# A nanobody against a methionine-rich surface of a Bacteroides DUF4136 protein

Methionine is the signature residue of this site. It recurs along a helix near the end of the target chain, presenting flexible, nonpolar side chains beside a set of strands edged by charged residues. The target is a DUF4136 domain-containing protein from Bacteroides, and the binder is a nanobody of 114 residues.

Target sequence: MLLVCTPMLFAGNINDLFEKWKKDYQKSELVKWEEKIATEKDNAEIREESGIADLSVKKGEGFESSSAEVAKVLRADMANLKIDQPFVPIFNQKLPDNTLITILGHKGSKNWDKAYIVVVDKNNKSTVFRVEGSLSDASYKEHIESTVAMINQMAAMMSMMK

Starting nanobody: QVQLVETGGGLVQPGGSLRLSCTASGFKKPIVYMTWYRQAPGKQRELVAVIMNLGSIDNYTDSVRGRFTISRDNTKNMVYLQMNSLKPEDTAVYYCNVNGTDSWGQGTQVTVSS

Modelled complex:
Amino acid sequence: MLLVCTPMLFAGNINDLFEKWKKDYQKSELVKWEEKIATEKDNAEIREESGIADLSVKKGEGFESSSAEVAKVLRADMANLKIDQPFVPIFNQKLPDNTLITILGHKGSKNWDKAYIVVVDKNNKSTVFRVEGSLSDASYKEHIESTVAMINQMAAMMSMMK
Amino acid sequence: QVQLVETGGGLVQPGGSLRLSCTASGFKKPIVYMTWYRQAPGKQRELVAVIMNLGSIDNYTDSVRGRFTISRDNTKNMVYLQMNSLKPEDTAVYYCNVNGTDSWGQGTQVTVSS
Repeated sequence: MLLVCTPMLFAGNINDLFEKWKKDYQKSELVKWEEKIATEKDNAEIREESGIADLSVKKGEGFESSSAEVAKVLRADMANLKIDQPFVPIFNQKLPDNTLITILGHKGSKNWDKAYIVVVDKNNKSTVFRVEGSLSDASYKEHIESTVAMINQMAAMMSMMK
Repeated sequence: QVQLVETGGGLVQPGGSLRLSCTASGFKKPIVYMTWYRQAPGKQRELVAVIMNLGSIDNYTDSVRGRFTISRDNTKNMVYLQMNSLKPEDTAVYYCNVNGTDSWGQGTQVTVSS
């Protein structure tokens, strides 16, 4: 039996939040909304630059914003985010300067087929993207662990700079 | 394999400005963050500034905060360092780096002298 509560009582996953933000902001002056369907030329460049031969991008969409109002909404929504399968936290930290960085992957039946990126920096500038594509589990293990290590190095470096 | 090329150094008077550029090529992995380091005569290489490739996330060592600005071109593997209000203490060879690798360019000399 589906229990119907007030909308404010259910917690969404990152895709539910992204769809909420798309509805609220896609036509808003508060953000710069971007959307691109990747071409084969785009993918050739992405593979060359990343060094990940089986990385495929179908579509990227999201926004950048300098609005403190948007940053406040994003921080609140991310604080209530539930992360369950098939969503996997690749990186999810708040830095000492209050910068929020969240990168989630969505693992499909065979491949990683989506990634979600949410960054809200110390100046309340926001970057939010959903990338649809494909990355094998083998390539994830080979390439993403080193990327996470580099993000951790950067985070440590930023924390130690006085 | 990996090449880092720093340009834009020179001789300036105290209070002057310089803009350094760094071009990165030959990388086969995602670029996560880029950094500027400097090495003064007789000293170890020290961290100056860092910028993440995603968003407007940057930080600076205290001695340059408010005077230096790190930036990047999202469409290229390039990073810049705008250096204002230069002091004799800023005299050093400046190096860029990507992802904390052990690959280094030749650097670019900055000399602040009257």

All structures here are models, and every gain, loss or retention of binding is computed rather than measured. Residues are numbered sequentially along each chain, not by an antibody convention.

In the starting model, the binder's V32, Y33 and T35 in CDR1, L47 in the framework and N99 in CDR3 cover the target's methionine-rich stretch from M150 to M161. CDR2 bridges that stretch and the strands carrying target I101, I117 and V119. Each candidate makes one change to the working design, the best sequence found up to that point.

## 1. S56N

S56N, in the binder's CDR2, is expected to enhance affinity. The serine only grazes target D121 and K125, and the asparagine is similarly peripheral, brushing D121 and T127. A longer, neutral amide may suit this polar edge, but such faint contacts do not explain the gain. N56 enters the working design.

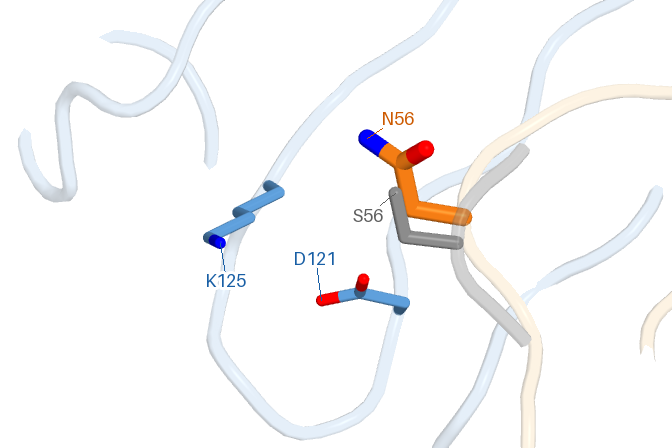
S56N near target D121 and K125, with the old side chain in gray, the new one in orange and target residues in blue. Throughout, dashed lines are the polar contacts of just the one model drawn; the discussion ignores those that don't recur across predictions.

## 2. P30I

Replacing the CDR1 proline with isoleucine, P30I, is expected to enhance affinity. Proline rests against target S50, whereas isoleucine reaches the loop residue I52, a more natural partner for a nonpolar side chain. That pairing, perhaps helped by a freer backbone, appears to outweigh the loss of hydrogen bonds from binder Y33 to target Q153 and from the backbone of binder D58 to target K122. The change is kept.

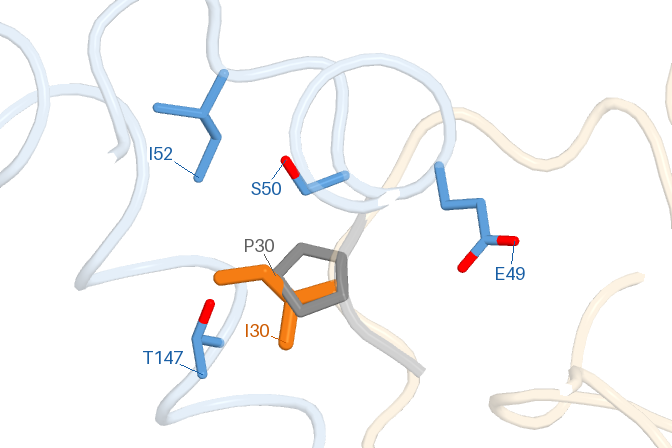
P30I with target E49, S50, I52 and T147.

## 3. K29F

K29F, at the neighboring CDR1 position, is expected to reduce affinity sharply. The lysine lies against target M150 while its backbone hydrogen-bonds to the backbone of E49. With phenylalanine, no reliable model of the complex emerges. A rigid ring may not fit where the flexible chain lies, although that remains conjecture. The working design retains K29.

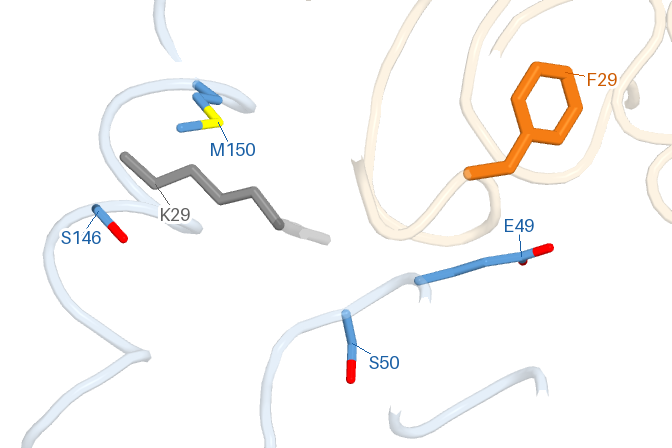
K29F, with the variant laid onto the earlier design's pose, beside target E49, S50, S146 and M150.

## 4. V50W

A large reduction in affinity is expected from V50W in CDR2. Valine nestles against target M157 and M161, and the tryptophan variant cannot be placed on the target with confidence. Methionines can adjust around a neighbor, but an indole probably demands more room than they can yield here. V50 stays.

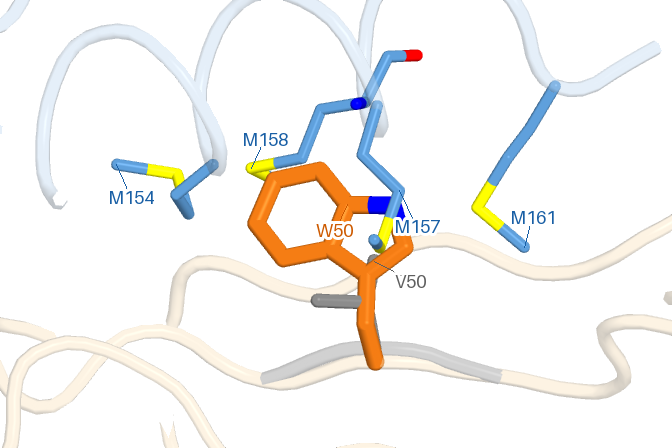
V50W, with the variant superposed on the earlier design's pose, among target M154, M157, M158 and M161.

## 5. Y33L

The CDR1 change Y33L is expected to reduce affinity greatly. In the current working design the tyrosine ring lies against target M154 and M157, while the leucine variant has no dependable binding arrangement. Aromatic rings pair well with methionine's polarizable sulfur, and a smaller, branched side chain may be a poor substitute for that broad face. The tyrosine remains.

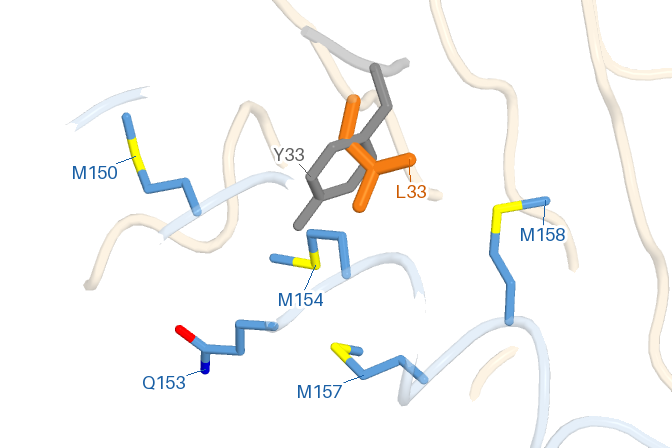
Y33L with target M150, Q153, M154, M157 and M158.

## 6. N59R

With N59R in CDR2, affinity is expected to rise. Asparagine hydrogen-bonds to target K122 and the backbone of M158, and touches M161. Arginine instead forms salt bridges with D97 and D121, hydrogen-bonds to T99, and lies against K122, M158, M161 and K162. Its long stem can follow the methionines while its charged tip reaches the aspartates, a fit that seems to offset the nearby positive charge of K122.

Elsewhere, binder K28 gains a hydrogen bond to the backbone of target E48 and a contact with G51, and binder Y33 recovers its bond to target Q153. Binder D62 loses its hold on target K162, and binder R65 no longer sits close to the like-charged K122. R59 joins the working design.

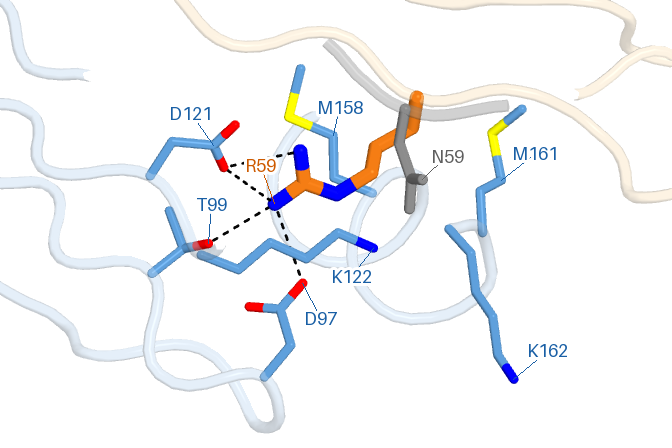
N59R among target D97, T99, D121, K122, M158, M161 and K162.

## 7. I57L

I57L, an exchange of isomers in CDR2, is expected to enhance affinity. Both side chains contact target T99, I101, V119 and M158, where strands meet helix, and leucine also reaches D121. In addition, binder L54 now touches target I117, and binder D58 forms a salt bridge with target K125. Moving the branch one carbon outward plausibly lets the whole loop settle more snugly. L57 is carried forward.

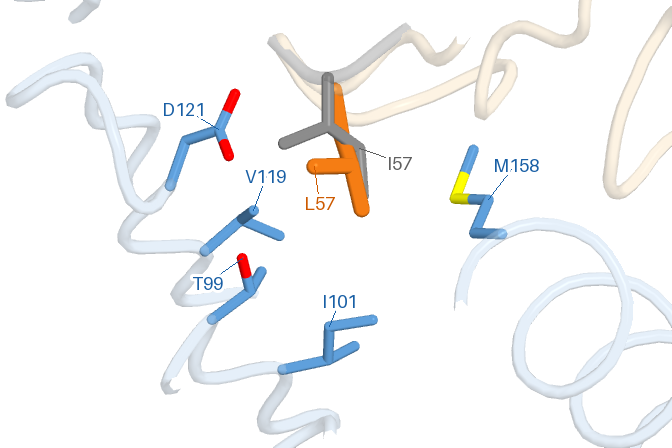
I57L with target T99, I101, V119, D121 and M158.

## 8. N56D

Affinity is expected to fall with N56D in CDR2. By now the asparagine rests against target K125, and its backbone hydrogen-bonds to T127. Aspartate trades these contacts for a salt bridge with K125, and binder K28 loses touch with target G51. The new ion pair may add little because binder D58 already pairs with that lysine, and a charged group is costly to strip of water. N56 is retained.

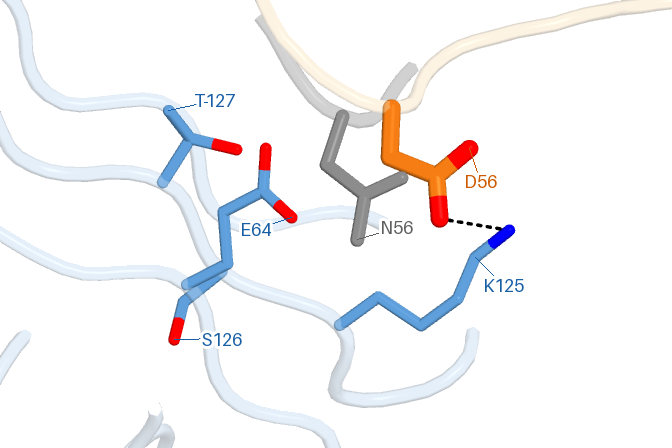
N56D beside target E64, K125, S126 and T127.

## 9. R59S

Shortening the CDR2 arginine to serine, R59S, is expected to reduce affinity substantially. Serine still touches target M158 and M161, but the salt bridges to D97 and D121 and the hydrogen bond to T99 disappear. Binder K28, V50 and L54 also lose contacts, and new ones made by binder Y33, G55 and R65 do not compensate. The result suggests that reaching the aspartates matters more than merely touching the methionines. R59 stays.

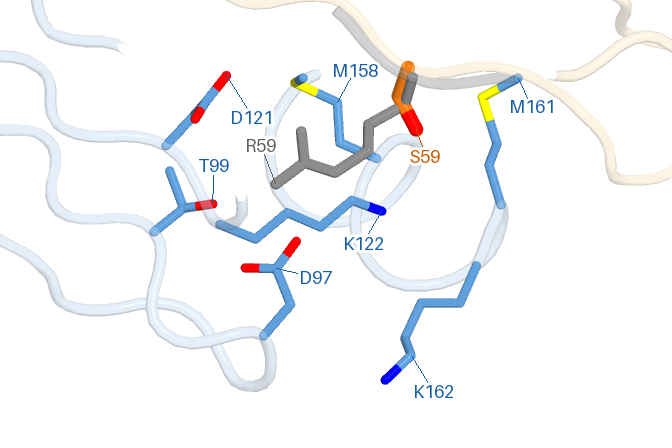
R59S with target D97, T99, D121, K122, M158, M161 and K162.

## 10. G55W

G55W, in CDR2, is expected to reduce affinity markedly. Glycine scarcely meets target T127, whereas tryptophan spreads over I103, I117, V119 and T127. Its neighbors fare less well: binder M52 leaves target V119, binder L54 leaves target I117, and binder K28 loses its bond to the backbone of target E48. The ring seems to take over surface that the loop already covers, and the loop may also need glycine's backbone freedom. The change is not kept.

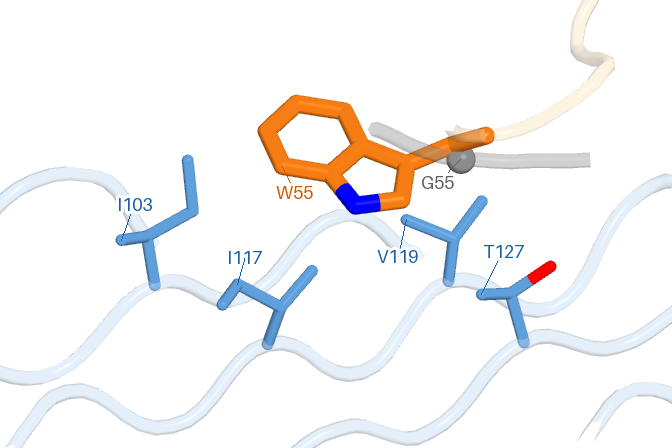
G55W against target I103, I117, V119 and T127.

## 11. Y33L

Tried again in the updated working design, the CDR1 change Y33L is expected to reduce affinity greatly. The tyrosine now contacts target Q153, M154 and M157 and hydrogen-bonds to Q153, and the leucine variant again gives no trustworthy complex. The earlier loss occurred when this hydrogen bond was absent, so the ring itself is probably what leucine fails to replace. Y33 remains.

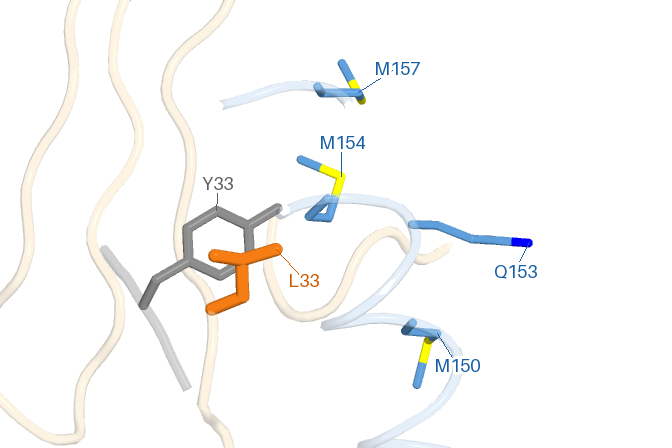
Y33L beside target M150, Q153, M154 and M157.

## 12. V50T

V50T in CDR2 is expected to bring a steep drop in affinity. Valine contacts target M157, M158 and M161, while threonine, almost identical in shape, meets M154 and M157. Binder K28 loses its contacts with target E48, E49 and G51, although binder R65 gains a hydrogen bond to the backbone of target K162. A hydroxyl is probably unwelcome among the methionines. Together with V50W, this points to a position that needs both compactness and nonpolar character, and valine is kept.

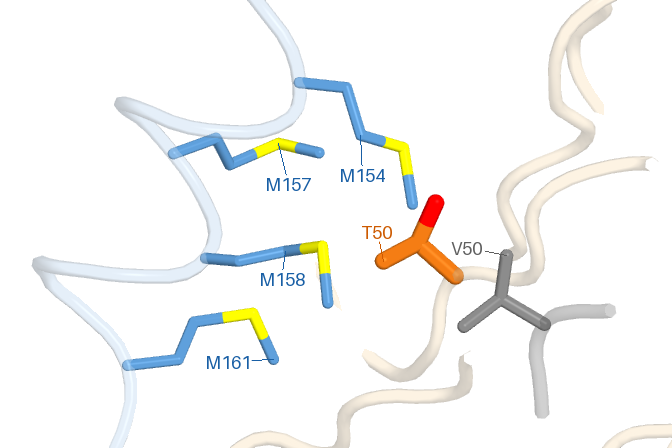
V50T among target M154, M157, M158 and M161.

## 13. R59F

For R59F in CDR2, the expectation is a large reduction in affinity. No convincing bound arrangement is found for the variant. Phenylalanine could in principle cover target M158 and M161, but it cannot reproduce arginine's bonds to D97, D121 and T99. As with serine, the missing charged tip is a likely cause, and bulk does not make up for it. The working design keeps R59.

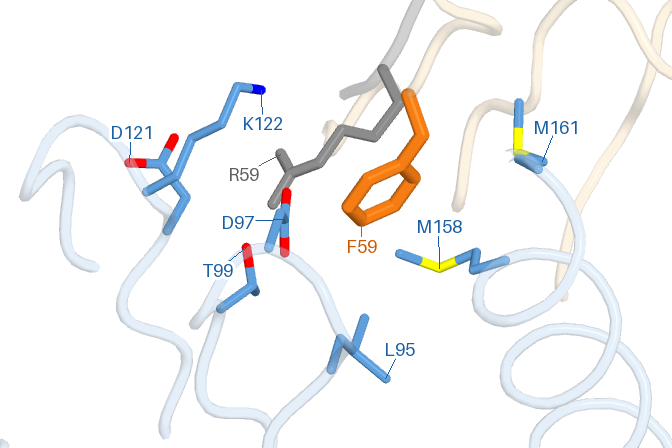
R59F with target L95, D97, T99, D121, K122, M158 and M161.

## 14. N56L

N56L in CDR2 is expected to leave affinity essentially unchanged. Leucine lies against target V119 and T127, replacing asparagine's contact with K125 and backbone bond to T127. Meanwhile, binder L54 parts from target I117, and binder D58 loses its salt bridge to target K125. Added nonpolar contact apparently balances these losses, so the position accepts neutral side chains of quite different polarity. With no clear gain, N56 stays.

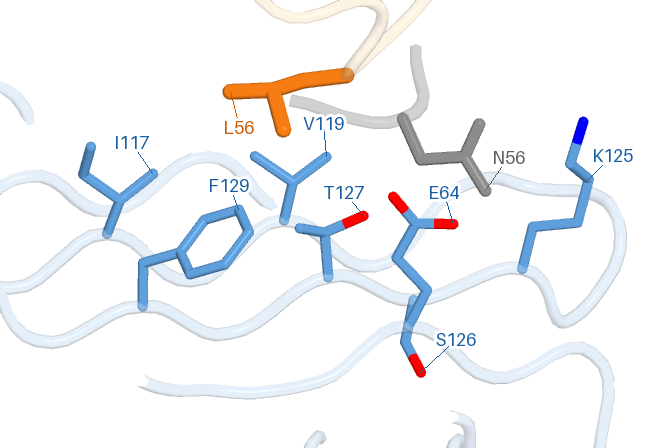
N56L with target E64, I117, V119, K125, S126, T127 and F129.

## 15. L54P

Introducing proline into CDR2 through L54P is expected to reduce affinity severely. Leucine touches target I117, whereas the proline variant cannot be confidently positioned. Proline restricts the backbone and removes its amide hydrogen, so a distorted loop is a plausible explanation, beyond any loss of side-chain contact. L54 is retained.

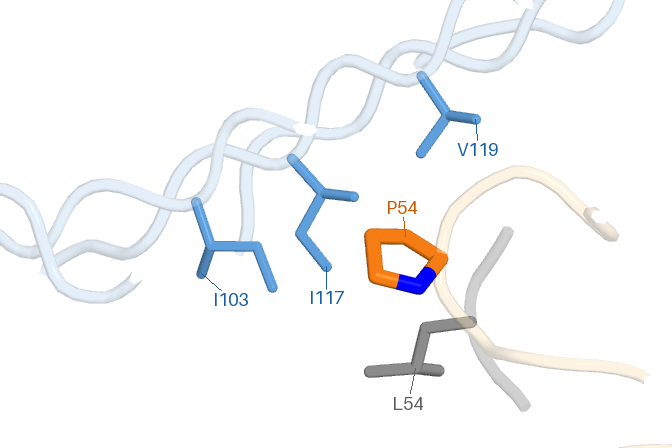
L54P, with the variant laid onto the earlier design's pose, near target I103, I117 and V119.

## 16. L54W

At the same CDR2 position, L54W is expected to preserve affinity at about its present level. Tryptophan contacts target I117 just as leucine does and finds no further partner. There seems to be room for bulk here but little use for it, which fits a backbone explanation for the proline result. The working design is unaltered.

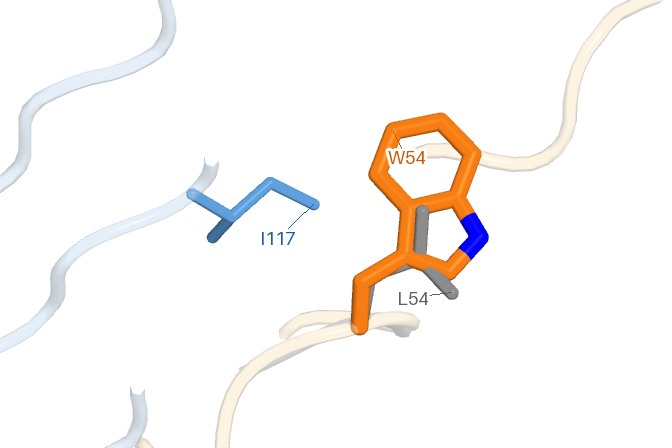
L54W beside target I117.

## 17. M52K

A major loss of affinity is expected for M52K in CDR2. Methionine spans target V119 on a strand and M154 on the helix, while lysine keeps only the contact with M154. Binder K28 also loses its contacts with target E48, E49 and G51. Lysine has similar length and flexibility, but probably places a charge in nonpolar surroundings with no partner to offset it. M52 stays.

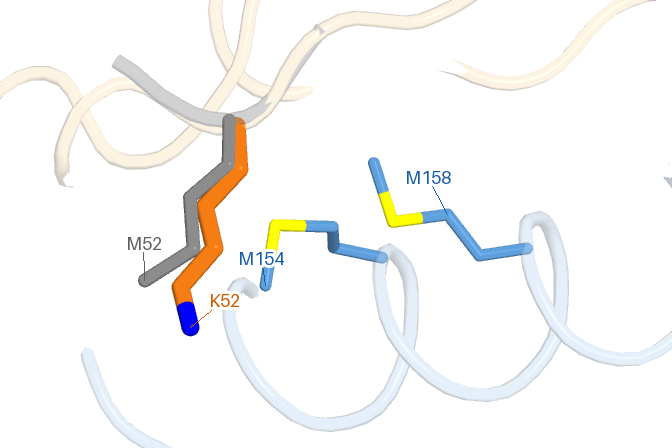
M52K, with the old binder laid onto the new pose, near target M154 and M158.

## 18. L57N

The CDR2 change L57N is expected to reduce affinity considerably. Of leucine's contacts with target T99, I101, V119, D121 and M158, asparagine preserves only the last, and the backbone of binder N56 loses its bond to target T127. Although similar in size to leucine, the polar amide appears ill suited to this largely nonpolar recess. L57 is kept.

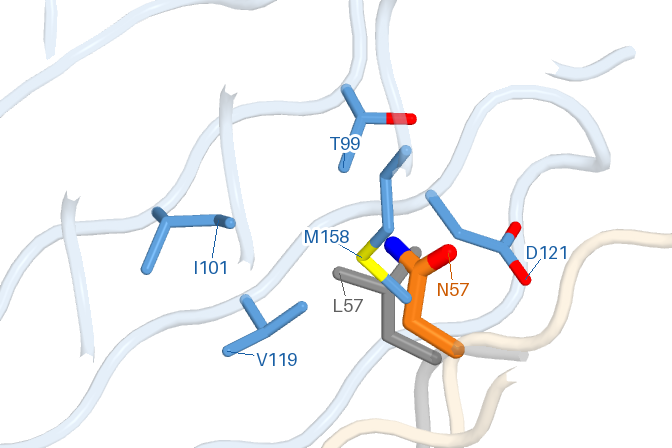
L57N with target T99, I101, V119, D121 and M158.

## The final design

The best design overall is candidate 7, which combines P30I, S56N, I57L and N59R. Its predicted affinity is far higher than that of the starting nanobody, and its interface is modelled with confidence.

Final sequence: QVQLVETGGGLVQPGGSLRLSCTASGFKKIIVYMTWYRQAPGKQRELVAVIMNLGNLDRYTDSVRGRFTISRDNTKNMVYLQMNSLKPEDTAVYYCNVNGTDSWGQGTQVTVSS

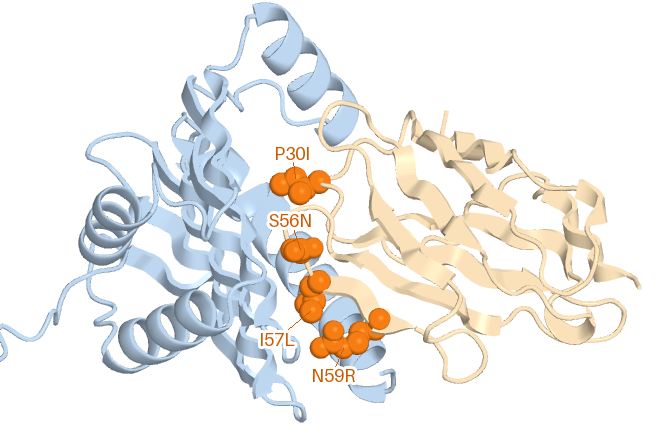
The whole final complex, with the target in pale blue, the binder in pale orange and the side chains that differ from the start as orange spheres.

## What the target wants from a binder

The predictions favor a closely fitted nonpolar center over the target's methionines and neighboring strands. On the binder, this means an aromatic Y33 against target M154 and M157, a compact V50 beside M157, M158 and M161, an uncharged M52 spanning V119 and M154, and L57 between the strands and M158.

Around that center, they favor arginine at binder position 59, long enough and suitably charged to reach target D97 and D121. At the CDR1 end, they favor I30 against target I52 and the retention of K29, whose backbone pairs with target E49 and S50. There is more latitude at position 54, which accepts leucine or tryptophan, and at position 56, which accepts asparagine or leucine.

The changes to avoid, by these predictions, are polar or charged replacements at 50, 52 and 57, large rings at 29, 50 and 55, proline at 54, aspartate at 56, and loss of the ring at 33 or the arginine at 59. An added contact or salt bridge is not enough in itself, since it can come at the expense of those the binder already makes.